The site on this thioredoxin-dependent peroxiredoxin from Bacillota poses a mixed chemical problem. Lysines, an arginine and exposed backbone groups lie among proline, methionine, tyrosine and valine side chains, so a binder has to cover nonpolar surface while compensating polar groups for the water they lose.

Target sequence: MSNIKDYFNEEFINKYKGHNLIVYFYPKDNTPGCTTEAIEFTEKKDDFEKLNTKIVGISKDSEKSHENFTKKHNLNLDLISDKEKVLHDKFNVIKPKKMYGKEVMGTERSTFIFDVDGKLIKEYRKVKVKGHVEEVYNFMKEFLNE

The starting design is a 70-residue minibinder that meets the site with two helices: SLDIDAFVDKLTDFLMDEHVAFVKRLRRENPGVSEDTIQRLHDMGEEMLIFMDIELREMHAEMEALKNGQ

Structure prediction before any mutation:
Amino acid sequence: MSNIKDYFNEEFINKYKGHNLIVYFYPKDNTPGCTTEAIEFTEKKDDFEKLNTKIVGISKDSEKSHENFTKKHNLNLDLISDKEKVLHDKFNVIKPKKMYGKEVMGTERSTFIFDVDGKLIKEYRKVKVKGHVEEVYNFMKEFLNE
Amino acid sequence: SLDIDAFVDKLTDFLMDEHVAFVKRLRRENPGVSEDTIQRLHDMGEEMLIFMDIELREMHAEMEALKNGQ
């Protein structure tokens, strides 16, 4: 079974040690869907904290873009800049998409959940933003029997 | 030399801001507009700007590879 150690270095793992971890991938800062997803995770952050659960968002945007995105929408999330696509490749979230008659390689909106032992317990792919944060929250409640 | 990340981020952020403002105005001025119409507008704008971001970065990478003999 997949474990957080298969994806992240020890420094990252130690940062979130003792918590469940939601890791979500999104295509681009400041687009309507990506903004809604980040705002909804921000709004739900305290509810996830009550479930001992931390949230990390990952995109290919620069750290500067993440700073601007955070300030612009009053986000309160850890955001990782994966410009070199190391994490994108490990999670296999770069997928071919047909856009305007051309095949491009784009980020598949996805969410991965690790438990306190670092075990990957849930994987969402081809995520549609509407209702997704609530879906994840309800999963965590059921998983933790809360 | 051109900082492609800074260029693409500023351009796409500006265009996305304009798109979002347009859709908000449409909703405000036309309360009877269907949610399907609003969603289609959001989807169109997001897809166009994600495509533009991908393509501009790919084109820049190709130009840099040719410059470096790769």

All structures and binding changes here are computational predictions, unconfirmed by measurement. Each design is compared with the parent sequence, meaning the best so far. Replacements are always in the binder, and the residues they touch belong to the target.

Design 1 changes glutamate 46 to arginine and phenylalanine 51 to tyrosine, both in helix 2. The glutamate pairs with target Arg109 and hydrogen-bonds to the Gly33 backbone, while the phenylalanine lies against Met99, Tyr100 and Val104. This variant is predicted to be a much weaker binder than the parent sequence. No reliable placement emerges. Repulsion from Arg109 is plausible, although the two replacements cannot be separated.

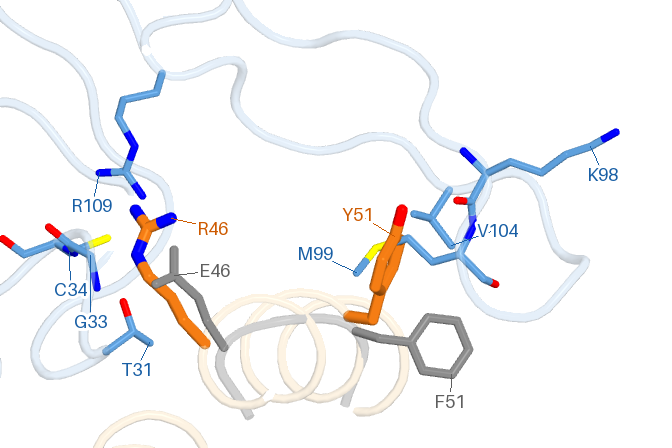
Glutamate 46 to arginine and phenylalanine 51 to tyrosine, overlaid on the parent pose near Gly33, Met99 and Arg109, with old side chains gray, new ones orange and target residues blue. Each close-up shows one of several predicted models, with close polar atoms joined by dashes; the text goes by what most predictions agree on, which may be fewer bonds.

Design 2 changes methionine 44 to histidine and glutamate 47 to tyrosine in helix 2. The methionine grazes target Tyr100, and the glutamate rests on Met99. The predicted binding call is greatly improved. The tyrosine contacts Met99 and Tyr100 and hydrogen-bonds to the backbone of Lys98 and Tyr100, while the histidine has no lasting partner. Binder Asp13 also gains a salt bridge to Lys72. Better coverage around Met99 may explain the gain, and both replacements enter the parent sequence.

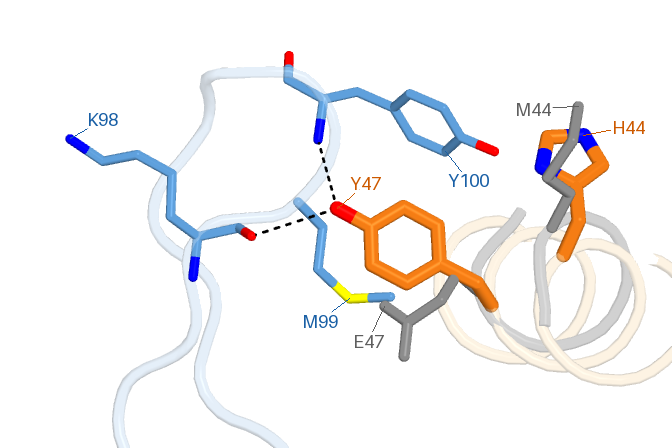
Glutamate 47 to tyrosine and methionine 44 to histidine, beside target Lys98, Met99 and Tyr100.

Design 3 changes glutamate 46 to methionine and aspartate 53 to glutamine. These helix 2 acids form salt bridges with target Arg109 and Lys28, respectively. Predicted binding worsens sharply. The binder cannot be placed with confidence, possibly because neutral side chains leave both positive charges unpaired.

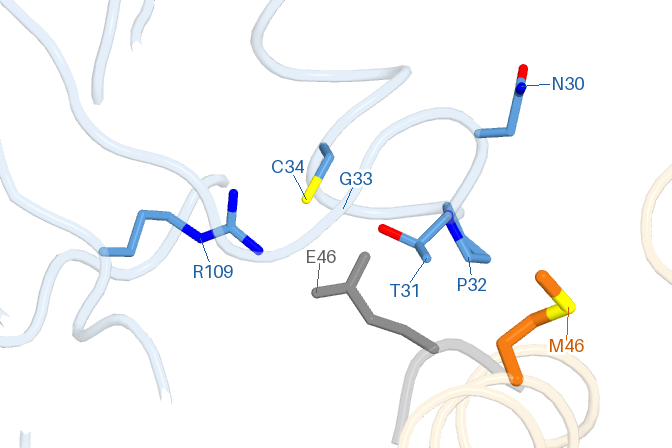
Glutamate 46 to methionine, near target Thr31, Gly33, Cys34 and Arg109.

Design 4 changes aspartate 9 to asparagine in helix 1 and histidine 42 to glycine in helix 2. The aspartate hydrogen-bonds to target Ser65 and Asn68, and the histidine leans on Pro32. The computed effect on binding is a large reduction. The asparagine turns to Lys28, the glycine makes no stable contact, and the binder shifts, losing salt bridges to Lys72 and Lys83. Glycine may both uncover Pro32 and loosen the helix, but its share is unknown.

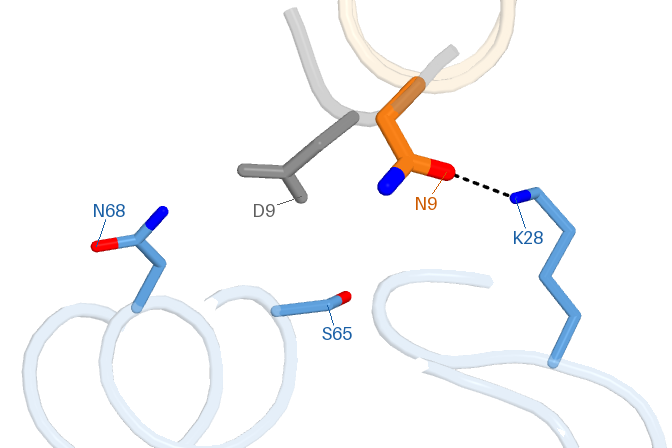
Aspartate 9 to asparagine, with target Lys28, Ser65 and Asn68.

Design 5 changes valine 8 to leucine, histidine 44 to isoleucine and tyrosine 47 to aspartate. The valine, in helix 1, brushes target Lys28, the histidine is unengaged, and the tyrosine spans Lys98 to Tyr100. The variant is expected to be a far weaker binder. The aspartate keeps only Met99, the leucine has no steady partner, and the isoleucine skims Tyr100. Losing the ring's contacts may contribute, as may lost helix 1 interactions with Lys28, Asn30 and Lys72.

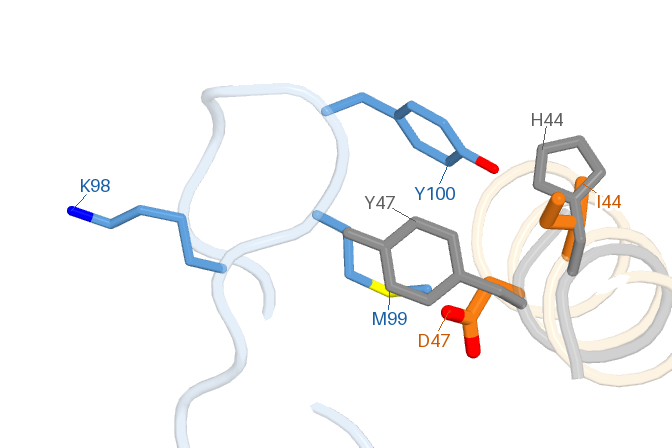
Tyrosine 47 to aspartate and histidine 44 to isoleucine, beside target Lys98, Met99 and Tyr100.

Design 6 changes histidine 42 to aspartate, tyrosine 47 to aspartate and glutamate 55 to glutamine. The old residues meet target Pro32, the Lys98 to Tyr100 stretch and Lys102, respectively. The predicted binding call is essentially unchanged, and the parent sequence stays. Binder Asp42 keeps Pro32, Asp47 keeps Met99, and the salt bridges from positions 55 and 58 to Lys102 disappear. Those bridges seem dispensable, and Asp47 alone is unlikely to explain design 5.

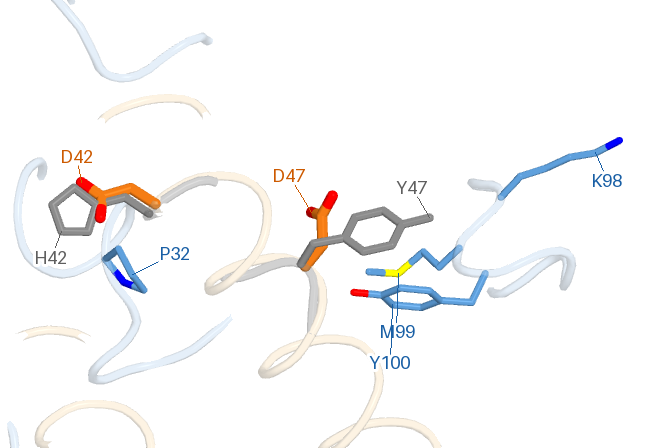
Tyrosine 47 to aspartate and histidine 42 to aspartate, with target Pro32, Met99 and Tyr100.

Design 7 changes threonine 12 to aspartate and aspartate 13 to asparagine in helix 1. The threonine touches target Lys28 and Asn30, and the aspartate bonds to Asn30 and pairs with Lys72. Modelled binding worsens. Binder Asp12 forms a salt bridge with Lys28 but leaves Asn30, while Asn13 hydrogen-bonds to Asn30 and Lys72. The new ion pair apparently does not repay the lost packing and the old one.

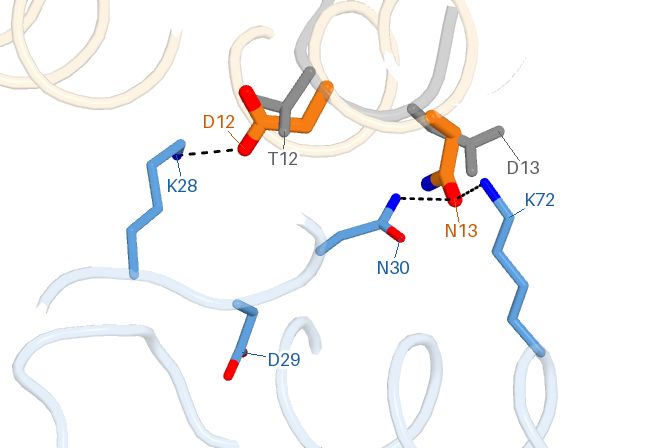
Threonine 12 to aspartate and aspartate 13 to asparagine, near target Lys28, Asn30 and Lys72.

Design 8 changes valine 8 to isoleucine, glycine 45 to alanine and tyrosine 47 to lysine. The valine and glycine lightly touch target Lys28 and Pro32, respectively, and the tyrosine engages Lys98 to Tyr100. The predicted effect on binding is an improvement. The lysine lies along Met99 and Tyr100 without the backbone hydrogen bonds, and the other two remain peripheral. The contacts do not explain the gain, though alanine may steady helix 2. All three replacements join the parent sequence.

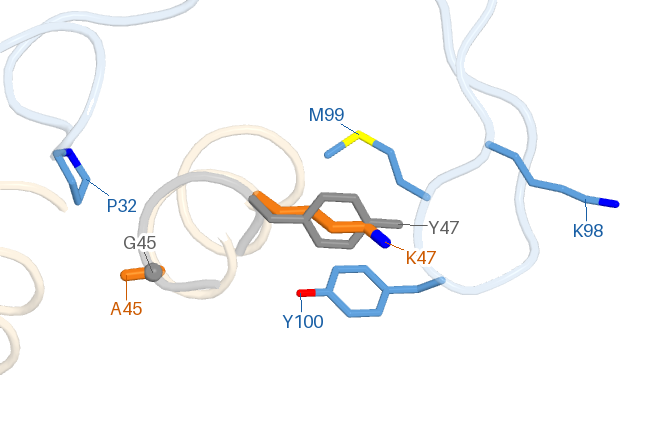
Tyrosine 47 to lysine and glycine 45 to alanine, with target Pro32, Met99 and Tyr100.

Design 9 changes glutamate 46 to proline and phenylalanine 51 to leucine. The glutamate bonds to target Thr31, Arg109 and the backbone of Gly33 and Cys34, while the phenylalanine covers Met99, Tyr100 and Val104. The variant is modelled as a much weaker binder. The proline retains only Pro32, and the leucine scarcely reaches its neighbours. Lost polar bonds, thinner packing and helix distortion by proline could all contribute.

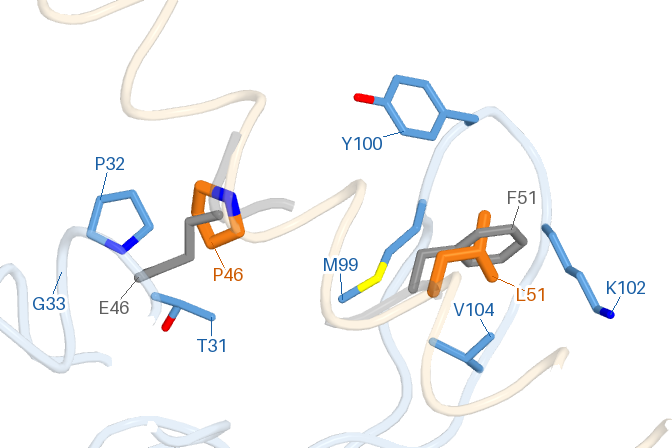
Glutamate 46 to proline and phenylalanine 51 to leucine, near target Pro32, Met99, Tyr100 and Val104.

Design 10 changes glutamate 46 to alanine and glutamate 58 to glutamine. The first holds the polar network around target Gly33 and Arg109, and the second pairs with Lys102. The computed binding call is weakened. The alanine just reaches Pro32, and the glutamine has no lasting contact. Since design 6 tolerates losing the Lys102 bridges, position 46 is the likelier cause.

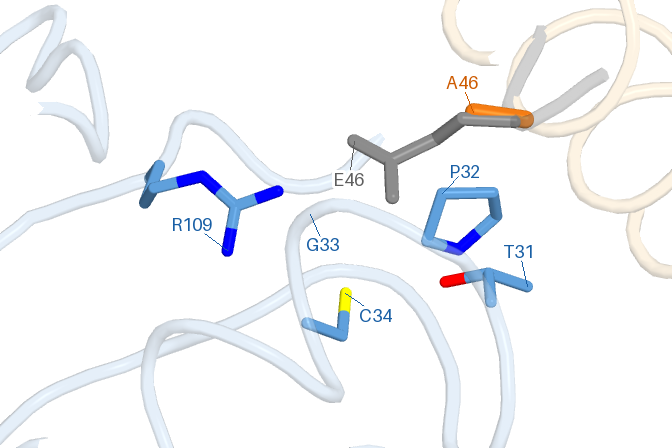
Glutamate 46 to alanine, with target Pro32, Gly33, Cys34 and Arg109.

Design 11 changes isoleucine 8 to valine, glutamate 46 to aspartate and glutamate 55 to glutamine. The isoleucine grazes target Lys28, and the glutamates pair with Arg109 and Lys102, respectively. Predicted binding roughly holds, and the parent sequence is kept. The aspartate still reaches Thr31, Pro32, Gly33 and Arg109, while the valine and glutamine make only faint contacts. This suggests that the carboxylate at 46 matters more than its exact reach.

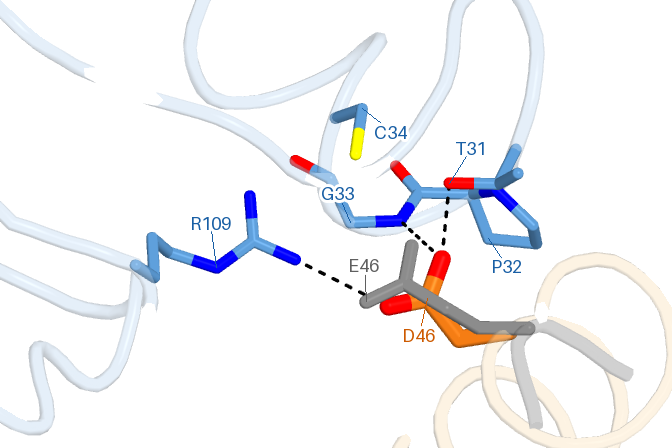
Glutamate 46 to aspartate, near target Thr31, Pro32, Gly33 and Arg109.

Design 12 changes isoleucine 8 to glutamate and isoleucine 50 to leucine. The first brushes target Lys28, and the second, in helix 2, sits against Pro27 and Met99. The expected effect on binding is a reduction. The glutamate pairs with Lys28, which loses its hydrogen bond to binder Thr12, and the leucine keeps only Pro27. Either competition for the lysine or a poorer nonpolar fit could be responsible.

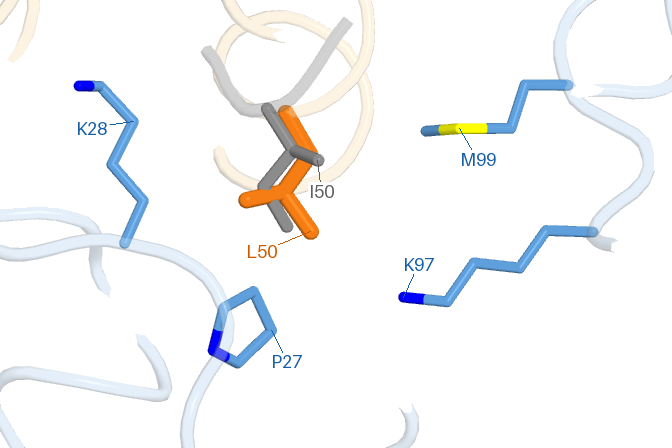
Isoleucine 50 to leucine, with target Pro27, Lys28 and Met99.

Design 13 changes histidine 42 to alanine and methionine 48 to arginine in helix 2. The histidine rests on target Pro32, and the methionine skims Tyr100. This variant is a far weaker binder in the prediction. The arginine settles against Tyr100, but the alanine leaves Pro32 and the binder moves, shedding contacts with Ser62, Ser65 and Asn68. The resemblance to design 4 suggests that position 42 needs enough side chain to reach the proline.

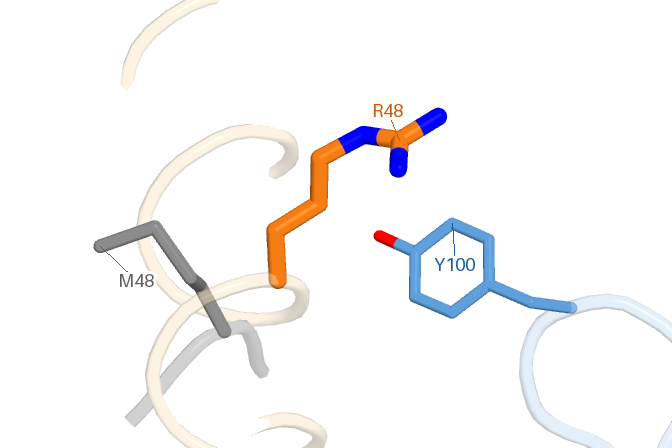
Methionine 48 to arginine, beside target Tyr100.

Design 14 changes methionine 16 to arginine, histidine 42 to tryptophan and glutamate 46 to tryptophan. All three old residues touch target Pro32, with the helix 1 methionine also covering Asn30 and Thr31. Computed binding worsens greatly. No dependable complex is found, perhaps because three large side chains crowd the proline while Arg109 loses its acidic partner.

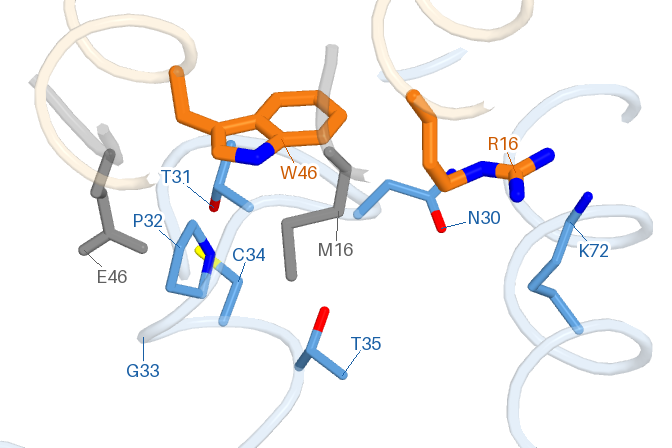
Glutamate 46 to tryptophan and methionine 16 to arginine, around target Asn30 to Thr35 and Lys72.

Design 15 changes aspartate 13 to serine, histidine 42 to aspartate and glutamate 55 to methionine. The aspartate engages target Asn30 and Lys72, the histidine Pro32, and the glutamate Lys102. The predicted binding call is about unchanged, so nothing is carried forward. The serine hydrogen-bonds to Lys72, the new aspartate meets Pro32, and the methionine lies along Lys102. Each position keeps a partner, which may be sufficient.

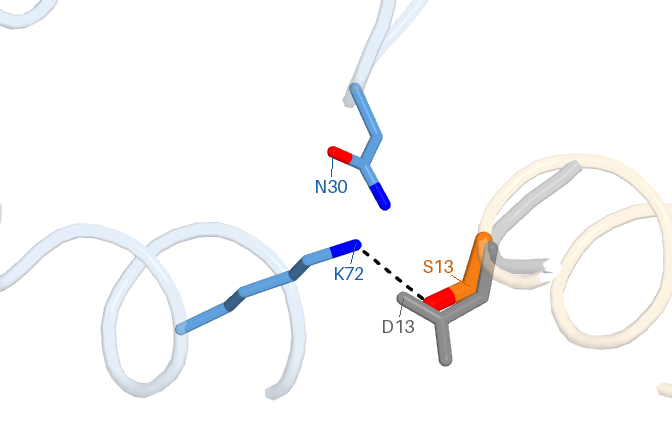
Aspartate 13 to serine, with target Asn30 and Lys72.

Design 16 changes aspartate 13 to leucine and phenylalanine 51 to isoleucine. The aspartate bonds to target Asn30 and Lys72, and the ring covers Met99, Tyr100 and Val104. The modelled effect on binding is a reduction. The leucine touches the same partners without polar bonds, and the isoleucine reaches only Met99. Either loss could account for the decline.

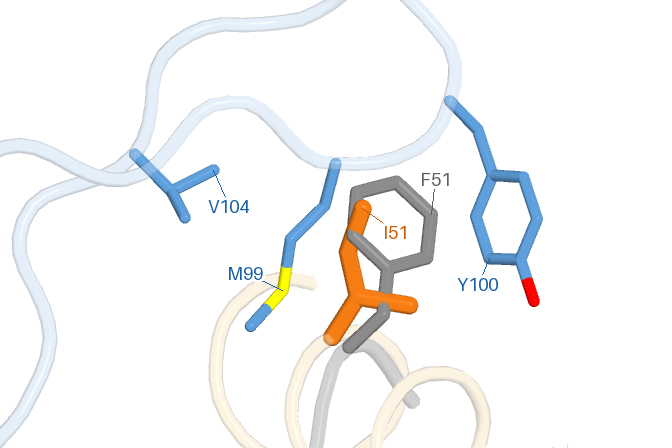
Phenylalanine 51 to isoleucine, beside target Met99, Tyr100 and Val104.

Design 17 changes aspartate 17 to leucine and phenylalanine 51 to isoleucine. The helix 1 aspartate pairs with target Lys72, and the phenylalanine occupies the patch around Tyr100. The variant is predicted to be a weaker binder. The leucine finds no stable partner, the isoleucine contacts Met99 and Val104, and helix 1 loses Ser62, Ser65 and Asn68. Isoleucine again misses Tyr100, hinting that the broad ring is useful, though neither design isolates it.

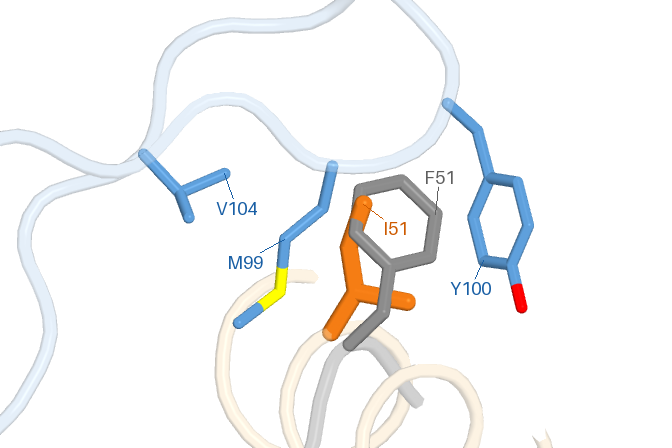
Phenylalanine 51 to isoleucine, with target Met99, Tyr100 and Val104.

Design 18 changes isoleucine 8 to asparagine, methionine 16 to arginine and aspartate 53 to glutamate. The isoleucine grazes target Lys28, the methionine covers Asn30 to Pro32, and the aspartate pairs with Lys28. The computed binding call is weakened. The asparagine hydrogen-bonds to Lys28 and the glutamate preserves the salt bridge, but the arginine leaves Thr31 and Pro32, engaging Asn30 and His73. Added hydrogen bonds may not offset uncovering the proline.

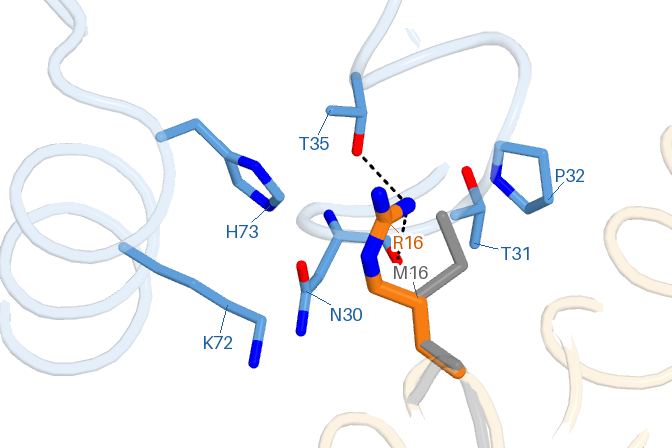
Methionine 16 to arginine, near target Asn30, Thr31, Pro32 and His73.

Design 19 changes threonine 12 to isoleucine, methionine 16 to glutamine and glutamate 58 to aspartate. The threonine hydrogen-bonds to target Lys28 and touches Asn30, the methionine covers Asn30 to Pro32, and the glutamate pairs with Lys102. Predicted binding worsens. The isoleucine keeps only packing against Lys28, the glutamine retains the methionine's neighbours, and the aspartate disengages. Binder Asp5 also loses Ser62 and Lys83. The missing hydroxyl and a more polar cover for Pro32 are plausible causes.

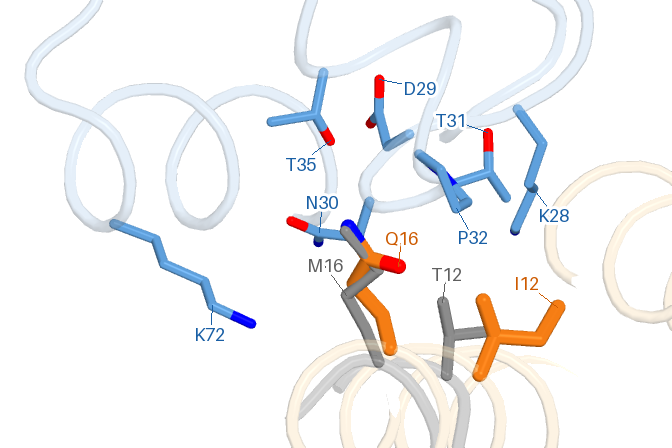
Methionine 16 to glutamine and threonine 12 to isoleucine, near target Lys28, Asn30, Thr31 and Pro32.

The best overall is design 8, which has a confidently modelled interface and is predicted to bind far better than the start. It carries valine 8 to isoleucine, methionine 44 to histidine, glycine 45 to alanine and glutamate 47 to lysine.

Final sequence: SLDIDAFIDKLTDFLMDEHVAFVKRLRRENPGVSEDTIQRLHDHAEKMLIFMDIELREMHAEMEALKNGQ

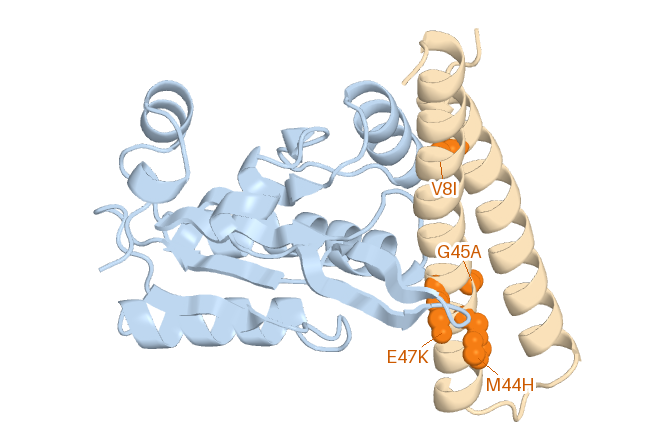
The final complex, with the target pale blue, the binder pale orange and side chains that differ from the start as orange spheres.

The predictions most consistently favor a carboxylate at binder position 46, either glutamate or aspartate, facing target Thr31, the Gly33 backbone and Arg109. Around it, they favor covering target Pro32 with methionine at 16 and histidine or aspartate at 42. Further along helix 2, binder Ile50, Phe51 and Ile54 cover the nonpolar surface of target Pro27, Met99, Tyr100 and Val104. Both improved designs also have a side chain at 47, tyrosine or lysine, that spans Met99 and Tyr100.

On the polar side, the favored arrangement sets binder Thr12 and Asp53 against target Lys28, binder Asp13 and Asp17 against Lys72, and binder Asp5 and Asp9 against Lys83 and Asn68. Serine appears acceptable at 13, and the salt bridges to target Lys102 look optional. The predictions disfavor neutral or positive residues at 46, glycine or alanine at 42, arginine or glutamine at 16, and smaller aliphatic residues at 51. Because every design combines replacements, each of these preferences remains an inference.